Q: What is the target, and what are the starting sequences?

A: It is a cell wall-binding repeat-containing protein from Citroniella saccharovorans, possibly just one domain. The binder is a nanobody, and both chains are numbered sequentially.

Target: MAGEDRFETAVKIAKEKFAGRESIFLANGHVFADALVISPVAGLLDMPILLTNADTAPKSLTEYIEEENIKAITAVGGQRMVSDKVLEELTK

Starting nanobody: QVQLVESGGGLVQAGASLRLSCAASGSFDDSYNSRMGWYRQAPGKQRELVAAIRLYSGSINYADSVKGRFTISRDRAKNMVYLQMNSLKPEDTAVYYCNFREIRHGEADFSWGQGTQVTVSS

Predicted complex (target, then binder):
């Protein structure tokens, strides 16, 4: 069963396809183009792409970061697309 | 990458004090988004923040459960962060982890120590 929420869907894919990875890309879930642009790079680096709001972190993403012991997060599209506030929230 | 080594854990009686130390090495600076802190995890519980200090500003946060009893401090010259734990309670029993976090223009990196056990008996 795929999650209706695009944020939950990205987490489900990350768990299924990228188990054990410690680094992720993080893209704005409302600006799909940034995720598409980074997808070839994410594939080459063997890193999942997770989605977020620009200034609030979805609960599913926060849980994923803790559960998978993620150590590095690279936001796509700059601070306007994913603010440092979100990064602070995810690494609280 | 920052490397962290904790020390100072042990077994003590309720009401006693302990001082935890965290030695940080590797490449980092006191950027305004850099933070060091102490987390703890008791068996069967989620890891929780105990105390943190922002490296540039010196701003300090404590968990409500430890305010007034625990003090975080930093020796900048030695790259050390300390946690003074006074009036210890059995509820403080946990593995204590040192943590370093840095956020730079859309990137977040963080490092954990291996942890040091603190056990408080009644």

Q: Where is the site?

A: It spans helices, strands and loops toward the target's C-terminus. All structures and effects on binding here come from computed models of the complex, not from measurements. Each round mutates the nanobody and is compared with the baseline, the best design so far.

Q: What do N33Y and M36I in CDR1 do, together with F110I in CDR3?

A: The starting nanobody has no reliable pose, so its contacts are unknown. The modelled interface improves, making this the baseline. Y33 rests against target D84 and E88, while I36 makes no lasting contact. I110 packs against target K71 and T91 and forms a backbone-to-backbone hydrogen bond with K71. No mutation can be credited alone.

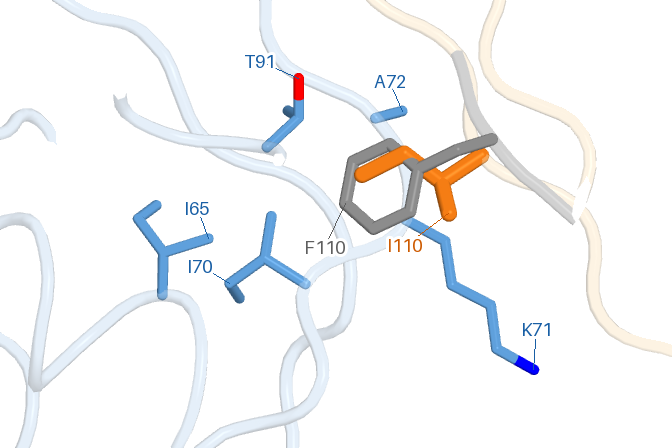
F110I beside target K71 and T91, with the old side chain gray, the new one orange and target residues blue. Throughout, dashed lines are the polar contacts of just the one model drawn; a bond that most other predictions lack is treated as absent in the text.

Q: What about H105G and E107T in CDR3?

A: H105 hydrogen-bonds through backbone to target D84, and E107 grazes target I73, T74 and L87. Predicted binding is improved, and both mutations stay. G105 only brushes target G78, Q79 and D84, and T107 keeps the same light contacts. Contacts explain little, though removing a negative charge may suit this acidic neighborhood.

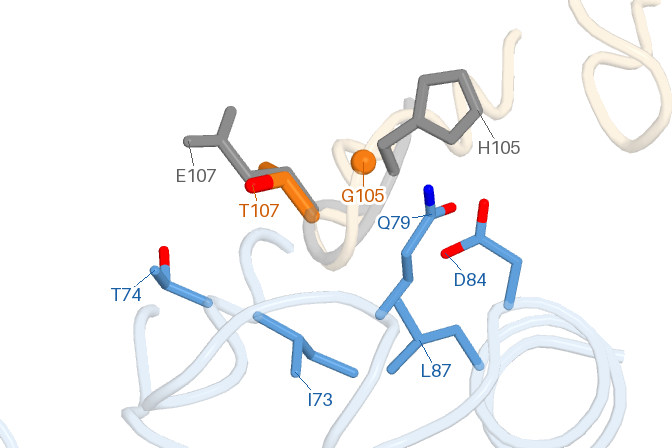
H105G and E107T near target I73, T74, Q79 and D84.

Q: And G106S with I110T?

A: The backbone of G106 hydrogen-bonds to target A75 and D84, while I110 lies against target K71 and T91. The modelled interface deteriorates sharply, leaving no dependable pose. Serine may disturb the loop, or threonine may be too polar to replace isoleucine's packing.

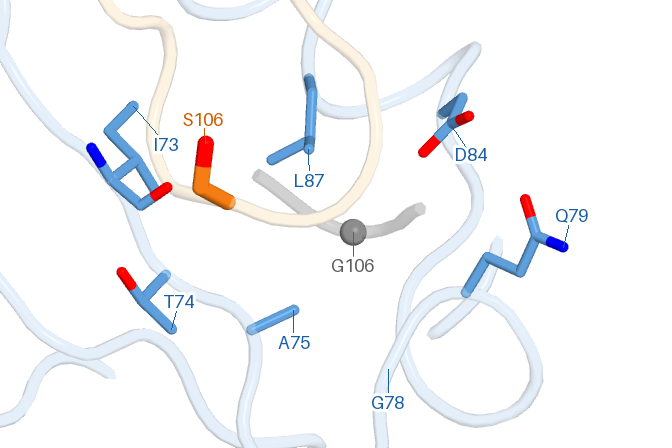
G106S overlaid on the baseline pose, near target A75 and D84.

Q: How do R104N, A108P and I110R fare?

A: R104 skims target D84. A108 pairs backbones with target I73 and packs against I73 and L87, while I110 pairs with target K71. Predicted binding is greatly reduced, and the pose becomes uncertain. Proline lacks the amide hydrogen used in strand pairing, making it a plausible culprit.

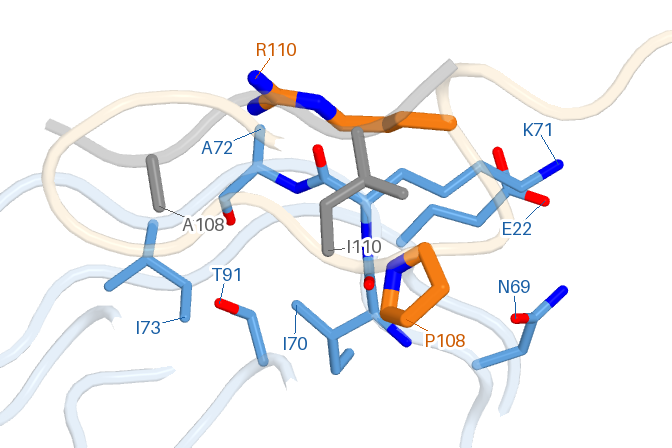
A108P and I110R overlaid on the baseline pose, near target K71, I73 and T91.

Q: What happens with I103L, R104Y and A108L?

A: I103 sits against target D84, L87 and E88, R104 scarcely reaches D84, and A108 nestles by target I73 and L87. The set is predicted to diminish binding severely, with no trustworthy pose. Leucine may be too long for the space at 108.

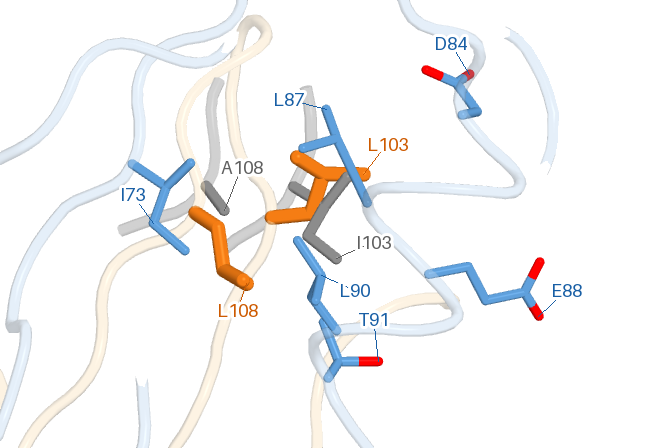
A108L and I103L among target I73, L87, E88 and T91.

Q: And A108L with D30G and Y33F in CDR1?

A: D30 has no stable contact, Y33 leans on target D84, K85 and E88, and A108 touches target I73 and L87. Predicted binding is much reduced, without a settled pose. A108L is shared with the previous round, strengthening the suspicion of crowding without proving it.

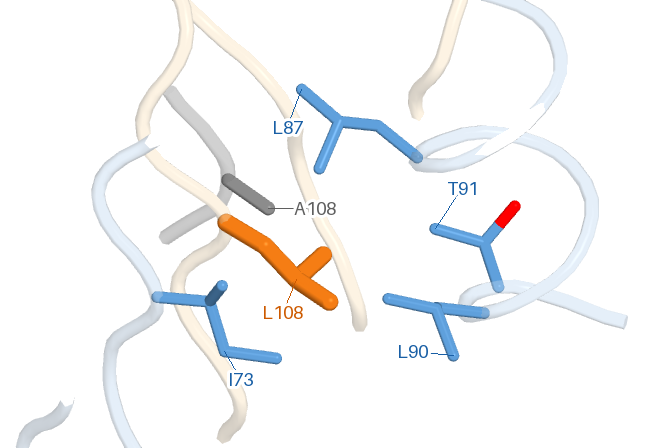
A108L facing target I73, L87, L90 and T91.

Q: What comes of Y33I, G105W and D109M?

A: Y33 covers target D84, K85 and E88. G105 lightly meets target G78, Q79 and D84, and D109 grazes target K71 and A72. The modelled interface deteriorates badly, and no clear pose remains. Tryptophan may overfill the turn, or the ring at 33 may be missed.

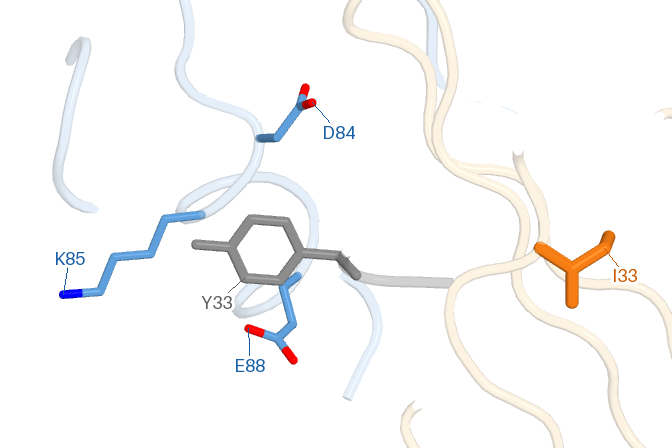
Y33I overlaid on the baseline pose, beside target D84, K85 and E88.

Q: What do R101W and I110Q do in CDR3?

A: R101 forms a salt bridge with target E88 and packs against T91, which I110 also touches. Predicted binding is reduced. W101 lies against target K71 and T91. Q110 keeps its pairing with K71 and hydrogen-bonds to the backbone of target I70, but leaves T91. Nanobody R35 and R54 gain hydrogen bonds too, yet these apparently cannot offset the lost charge pair and nonpolar packing.

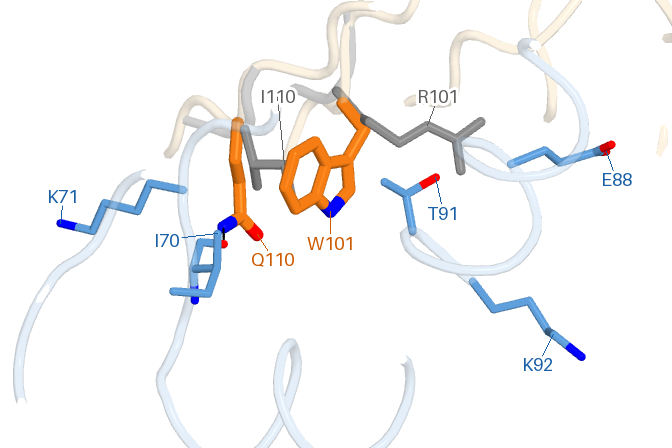
R101W and I110Q near target I70, K71, E88 and T91.

Q: What about R54S in CDR2, with G105L and T107P?

A: R54 makes a salt bridge with target E88. G105 and T107 touch the target only lightly, around Q79 and T74 respectively. The modelled interface deteriorates steeply and has no reliable pose. Lost charge, bulk in the turn and a proline-stiffened backbone are all possible causes.

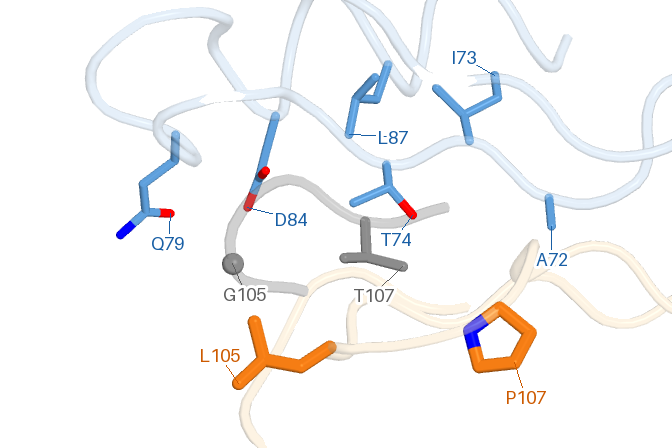
G105L and T107P overlaid on the baseline pose, near target T74, Q79 and D84.

Q: How do R101K, G106R and D109L turn out?

A: R101 bridges to target E88, G106 bonds through its backbone to target A75 and D84, and D109 brushes target K71 and A72. Together the mutations are predicted to boost binding, and they enter the baseline.

R106 keeps the A75 pairing, forms a salt bridge with target D84 and hydrogen-bonds to the backbones of G77, G78 and V82. Arginine's spread of donors probably suits this loop and its neighboring acid. L109 packs against target A72, and K101 reaches the backbone of target K92. Nanobody Y33 and T107 gain hydrogen bonds to target E88 and T74, although both salt bridges to E88 disappear.

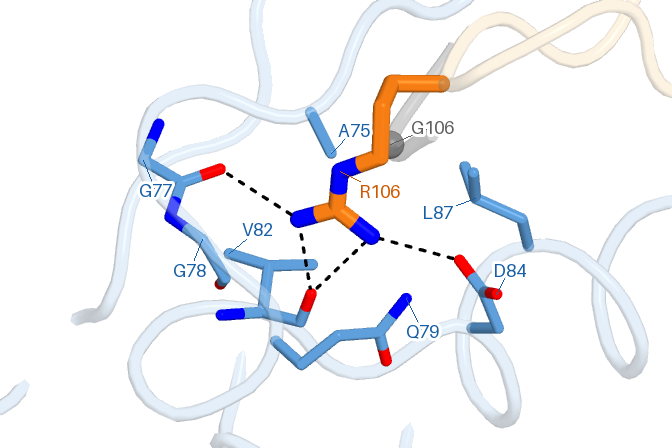
G106R beside target A75, G77, G78, V82 and D84.

Q: And Y33G, R35E and I103F?

A: Y33 hydrogen-bonds to target E88, R35 in CDR1 holds the backbone of target K92, and I103 packs against target L87, E88 and T91. Predicted binding is reduced. F103 keeps those partners, but G33 and E35 lose steady contact. The likely cost is CDR1's grip on the target's acidic end.

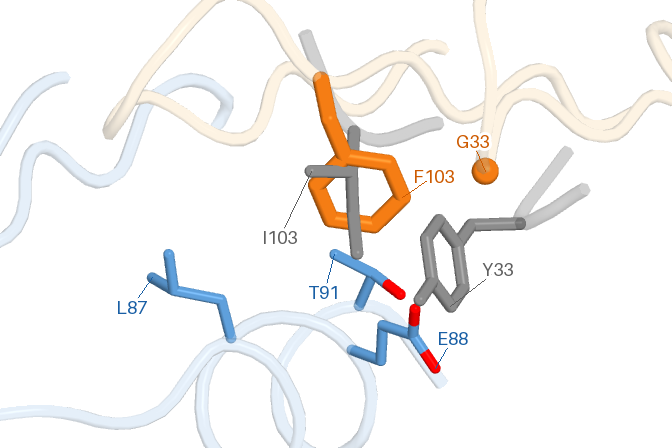
I103F and Y33G near target L87, E88 and T91.

Q: What follows from R54K, E102H and L109Y?

A: R54 grazes target K92, E102 grazes target T91, and L109 rests on target A72. Predicted binding is essentially unchanged, so the baseline stands. K54 makes no lasting contact, H102 remains peripheral, and Y109 still covers A72, suggesting room for a ring there.

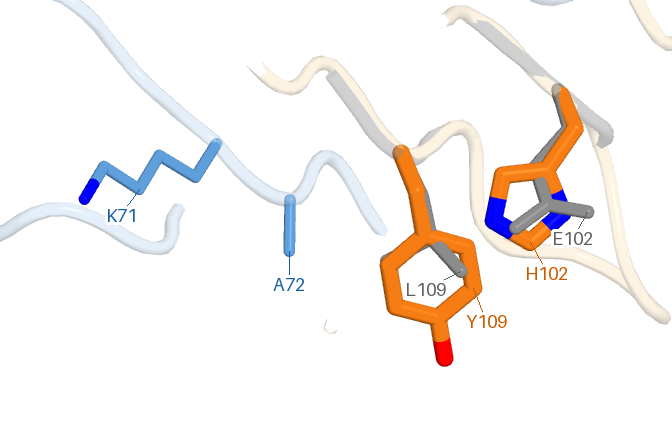
L109Y and E102H, with target K71 and A72.

Q: What about R35Y, E102Y and R106M?

A: R35 holds target K92, E102 skims target T91, and R106 engages target D84 and the nearby loop. The modelled interface deteriorates drastically, with no credible pose. Methionine offers neither arginine's charge nor its side-chain donors, a likely cost, though R35 goes too.

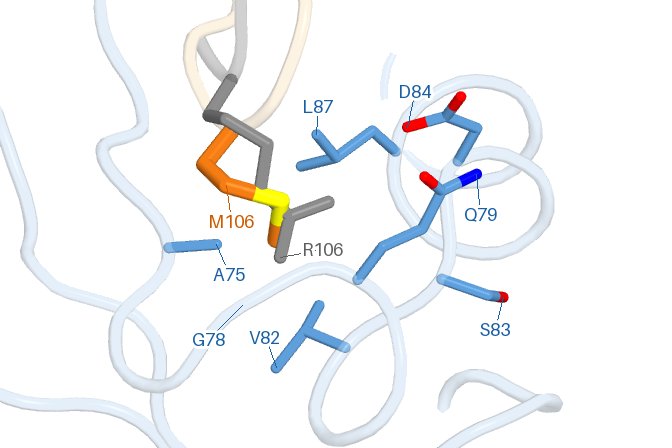
R106M near target A75, G78, V82 and D84.

Q: What do F28I in CDR1, K101R and A108T do?

A: F28 has no steady contact, K101 touches target T91 and K92, and A108 pairs with target I73. The modelled interface improves, and all are carried forward. I28 makes no lasting contact either. The restored R101 now forms a salt bridge with target E66 and hydrogen-bonds to the backbone of L90.

T108 keeps the pairing, packs against target I73 and L90, and hydrogen-bonds to the backbone of L87. Compact threonine may fit where leucine seemingly does not. Nanobody R35 and R54 also gain hydrogen bonds to target T91.

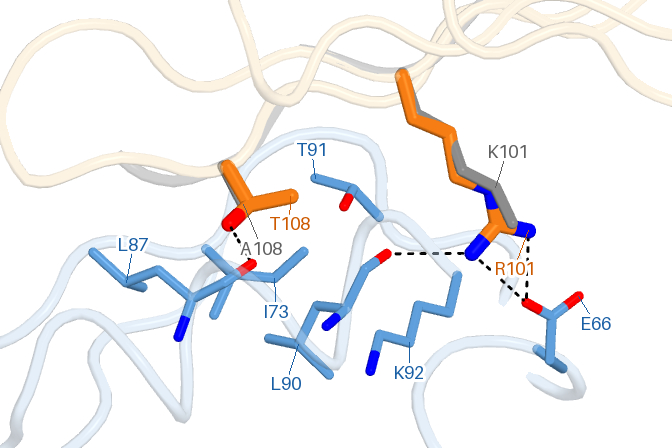
A108T and K101R among target E66, I73, L87 and L90.

Q: How does R54H with R106N fare?

A: R54 hydrogen-bonds to target T91, and R106 links target D84 with the adjacent loop. The pair is predicted to diminish binding greatly, leaving the pose unresolved. Asparagine is polar but short and neutral, so it probably cannot replace arginine's network.

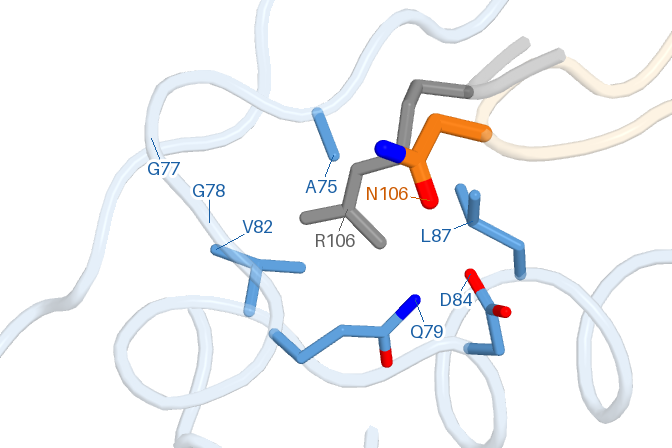
R106N overlaid on the baseline pose, near target G77, G78, V82 and D84.

Q: And Y33F, R54H and I110V?

A: Y33 and R54 hydrogen-bond to target E88 and T91 respectively, and I110 packs against target K71 and I73. Predicted binding is strongly reduced, although a pose persists. F33 still touches E88 but lacks the bonding hydroxyl, H54 loses contact, and V110 no longer reaches I73. These small losses may add up.

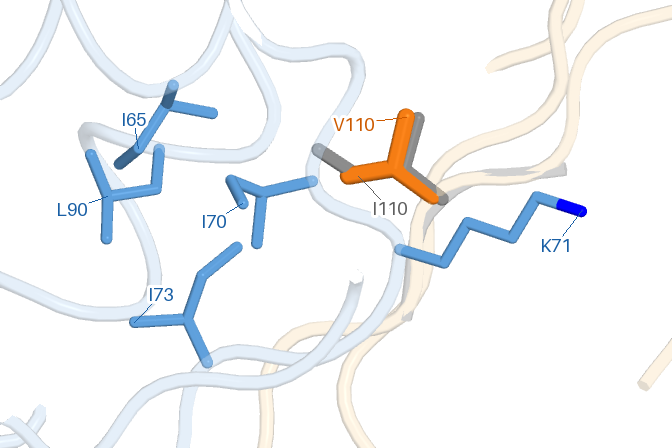
I110V beside target I70, K71 and I73.

Q: What happens with D30G and E102R?

A: D30 has no stable contact, and E102 only brushes target T91. The modelled interface deteriorates markedly. G30 and R102 contact the target much as before. Nanobody R54 loses its bond to T91, while W112 gains packing against target E66 and N69. The contacts do not explain so large a drop.

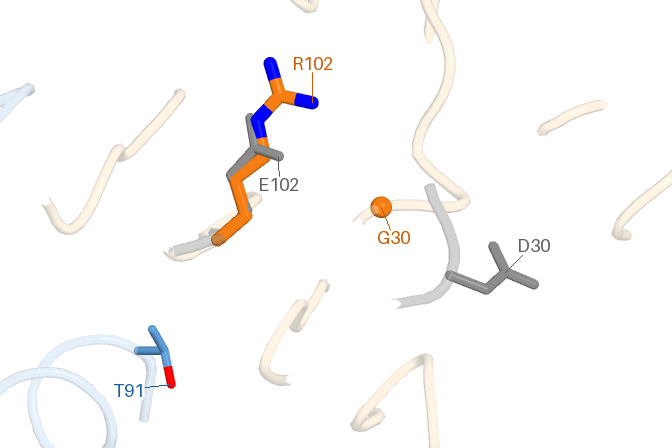
E102R and D30G, with target T91.

Q: What about I103P with I110V?

A: I103 lies against target L87, E88 and T91, and I110 against target K71 and I73. Predicted binding is heavily reduced, and no convincing pose emerges. Proline may distort CDR3, while valine offers less packing surface.

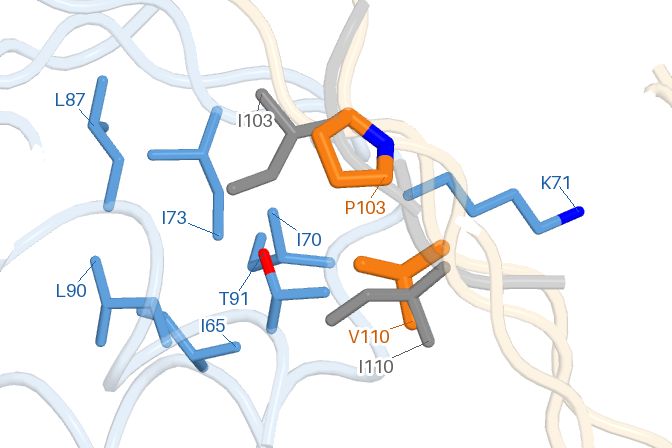
I110V and I103P near target K71, I73, L87 and T91.

Q: Which design is best overall?

A: It is the baseline from the round with F28I, K101R and A108T, which also carries N33Y, M36I, H105G, G106R, E107T, D109L and F110I. Predicted binding is greatly improved over the start, though the modelled interface is only moderately certain.

Final nanobody: QVQLVESGGGLVQAGASLRLSCAASGSIDDSYYSRIGWYRQAPGKQRELVAAIRLYSGSINYADSVKGRFTISRDRAKNMVYLQMNSLKPEDTAVYYCNFREIRGRTTLISWGQGTQVTVSS

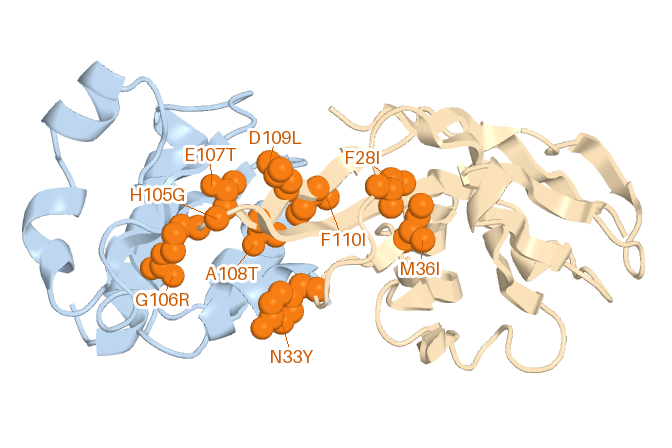
The final complex, with the target pale blue, the nanobody pale orange and side chains that differ from the start as orange spheres.

Q: What does this target want from a binder?

A: The predictions favor a CDR3 that pairs like a strand, with nanobody positions 106, 108 and 110 bonding to the backbones of target A75, I73 and K71. They prefer arginine at 106 for target D84 and its loop, compact threonine at 108, and isoleucine at 103 and 110 for nonpolar packing. Nanobody T107 bonds to target T74, and leucine or tyrosine at 109 covers target A72.

Around this core, the models favor hydrogen-bond donors and positive charge: nanobody Y33 for target E88, R35 and R54 for the target's C-terminal end, and R101 with framework R47 for target E66. They disfavor CDR3 prolines, bulk at 105, leucine at 108, smaller or polar residues at 110, and losing R106. Because mutations always come in groups, each preference remains an inference.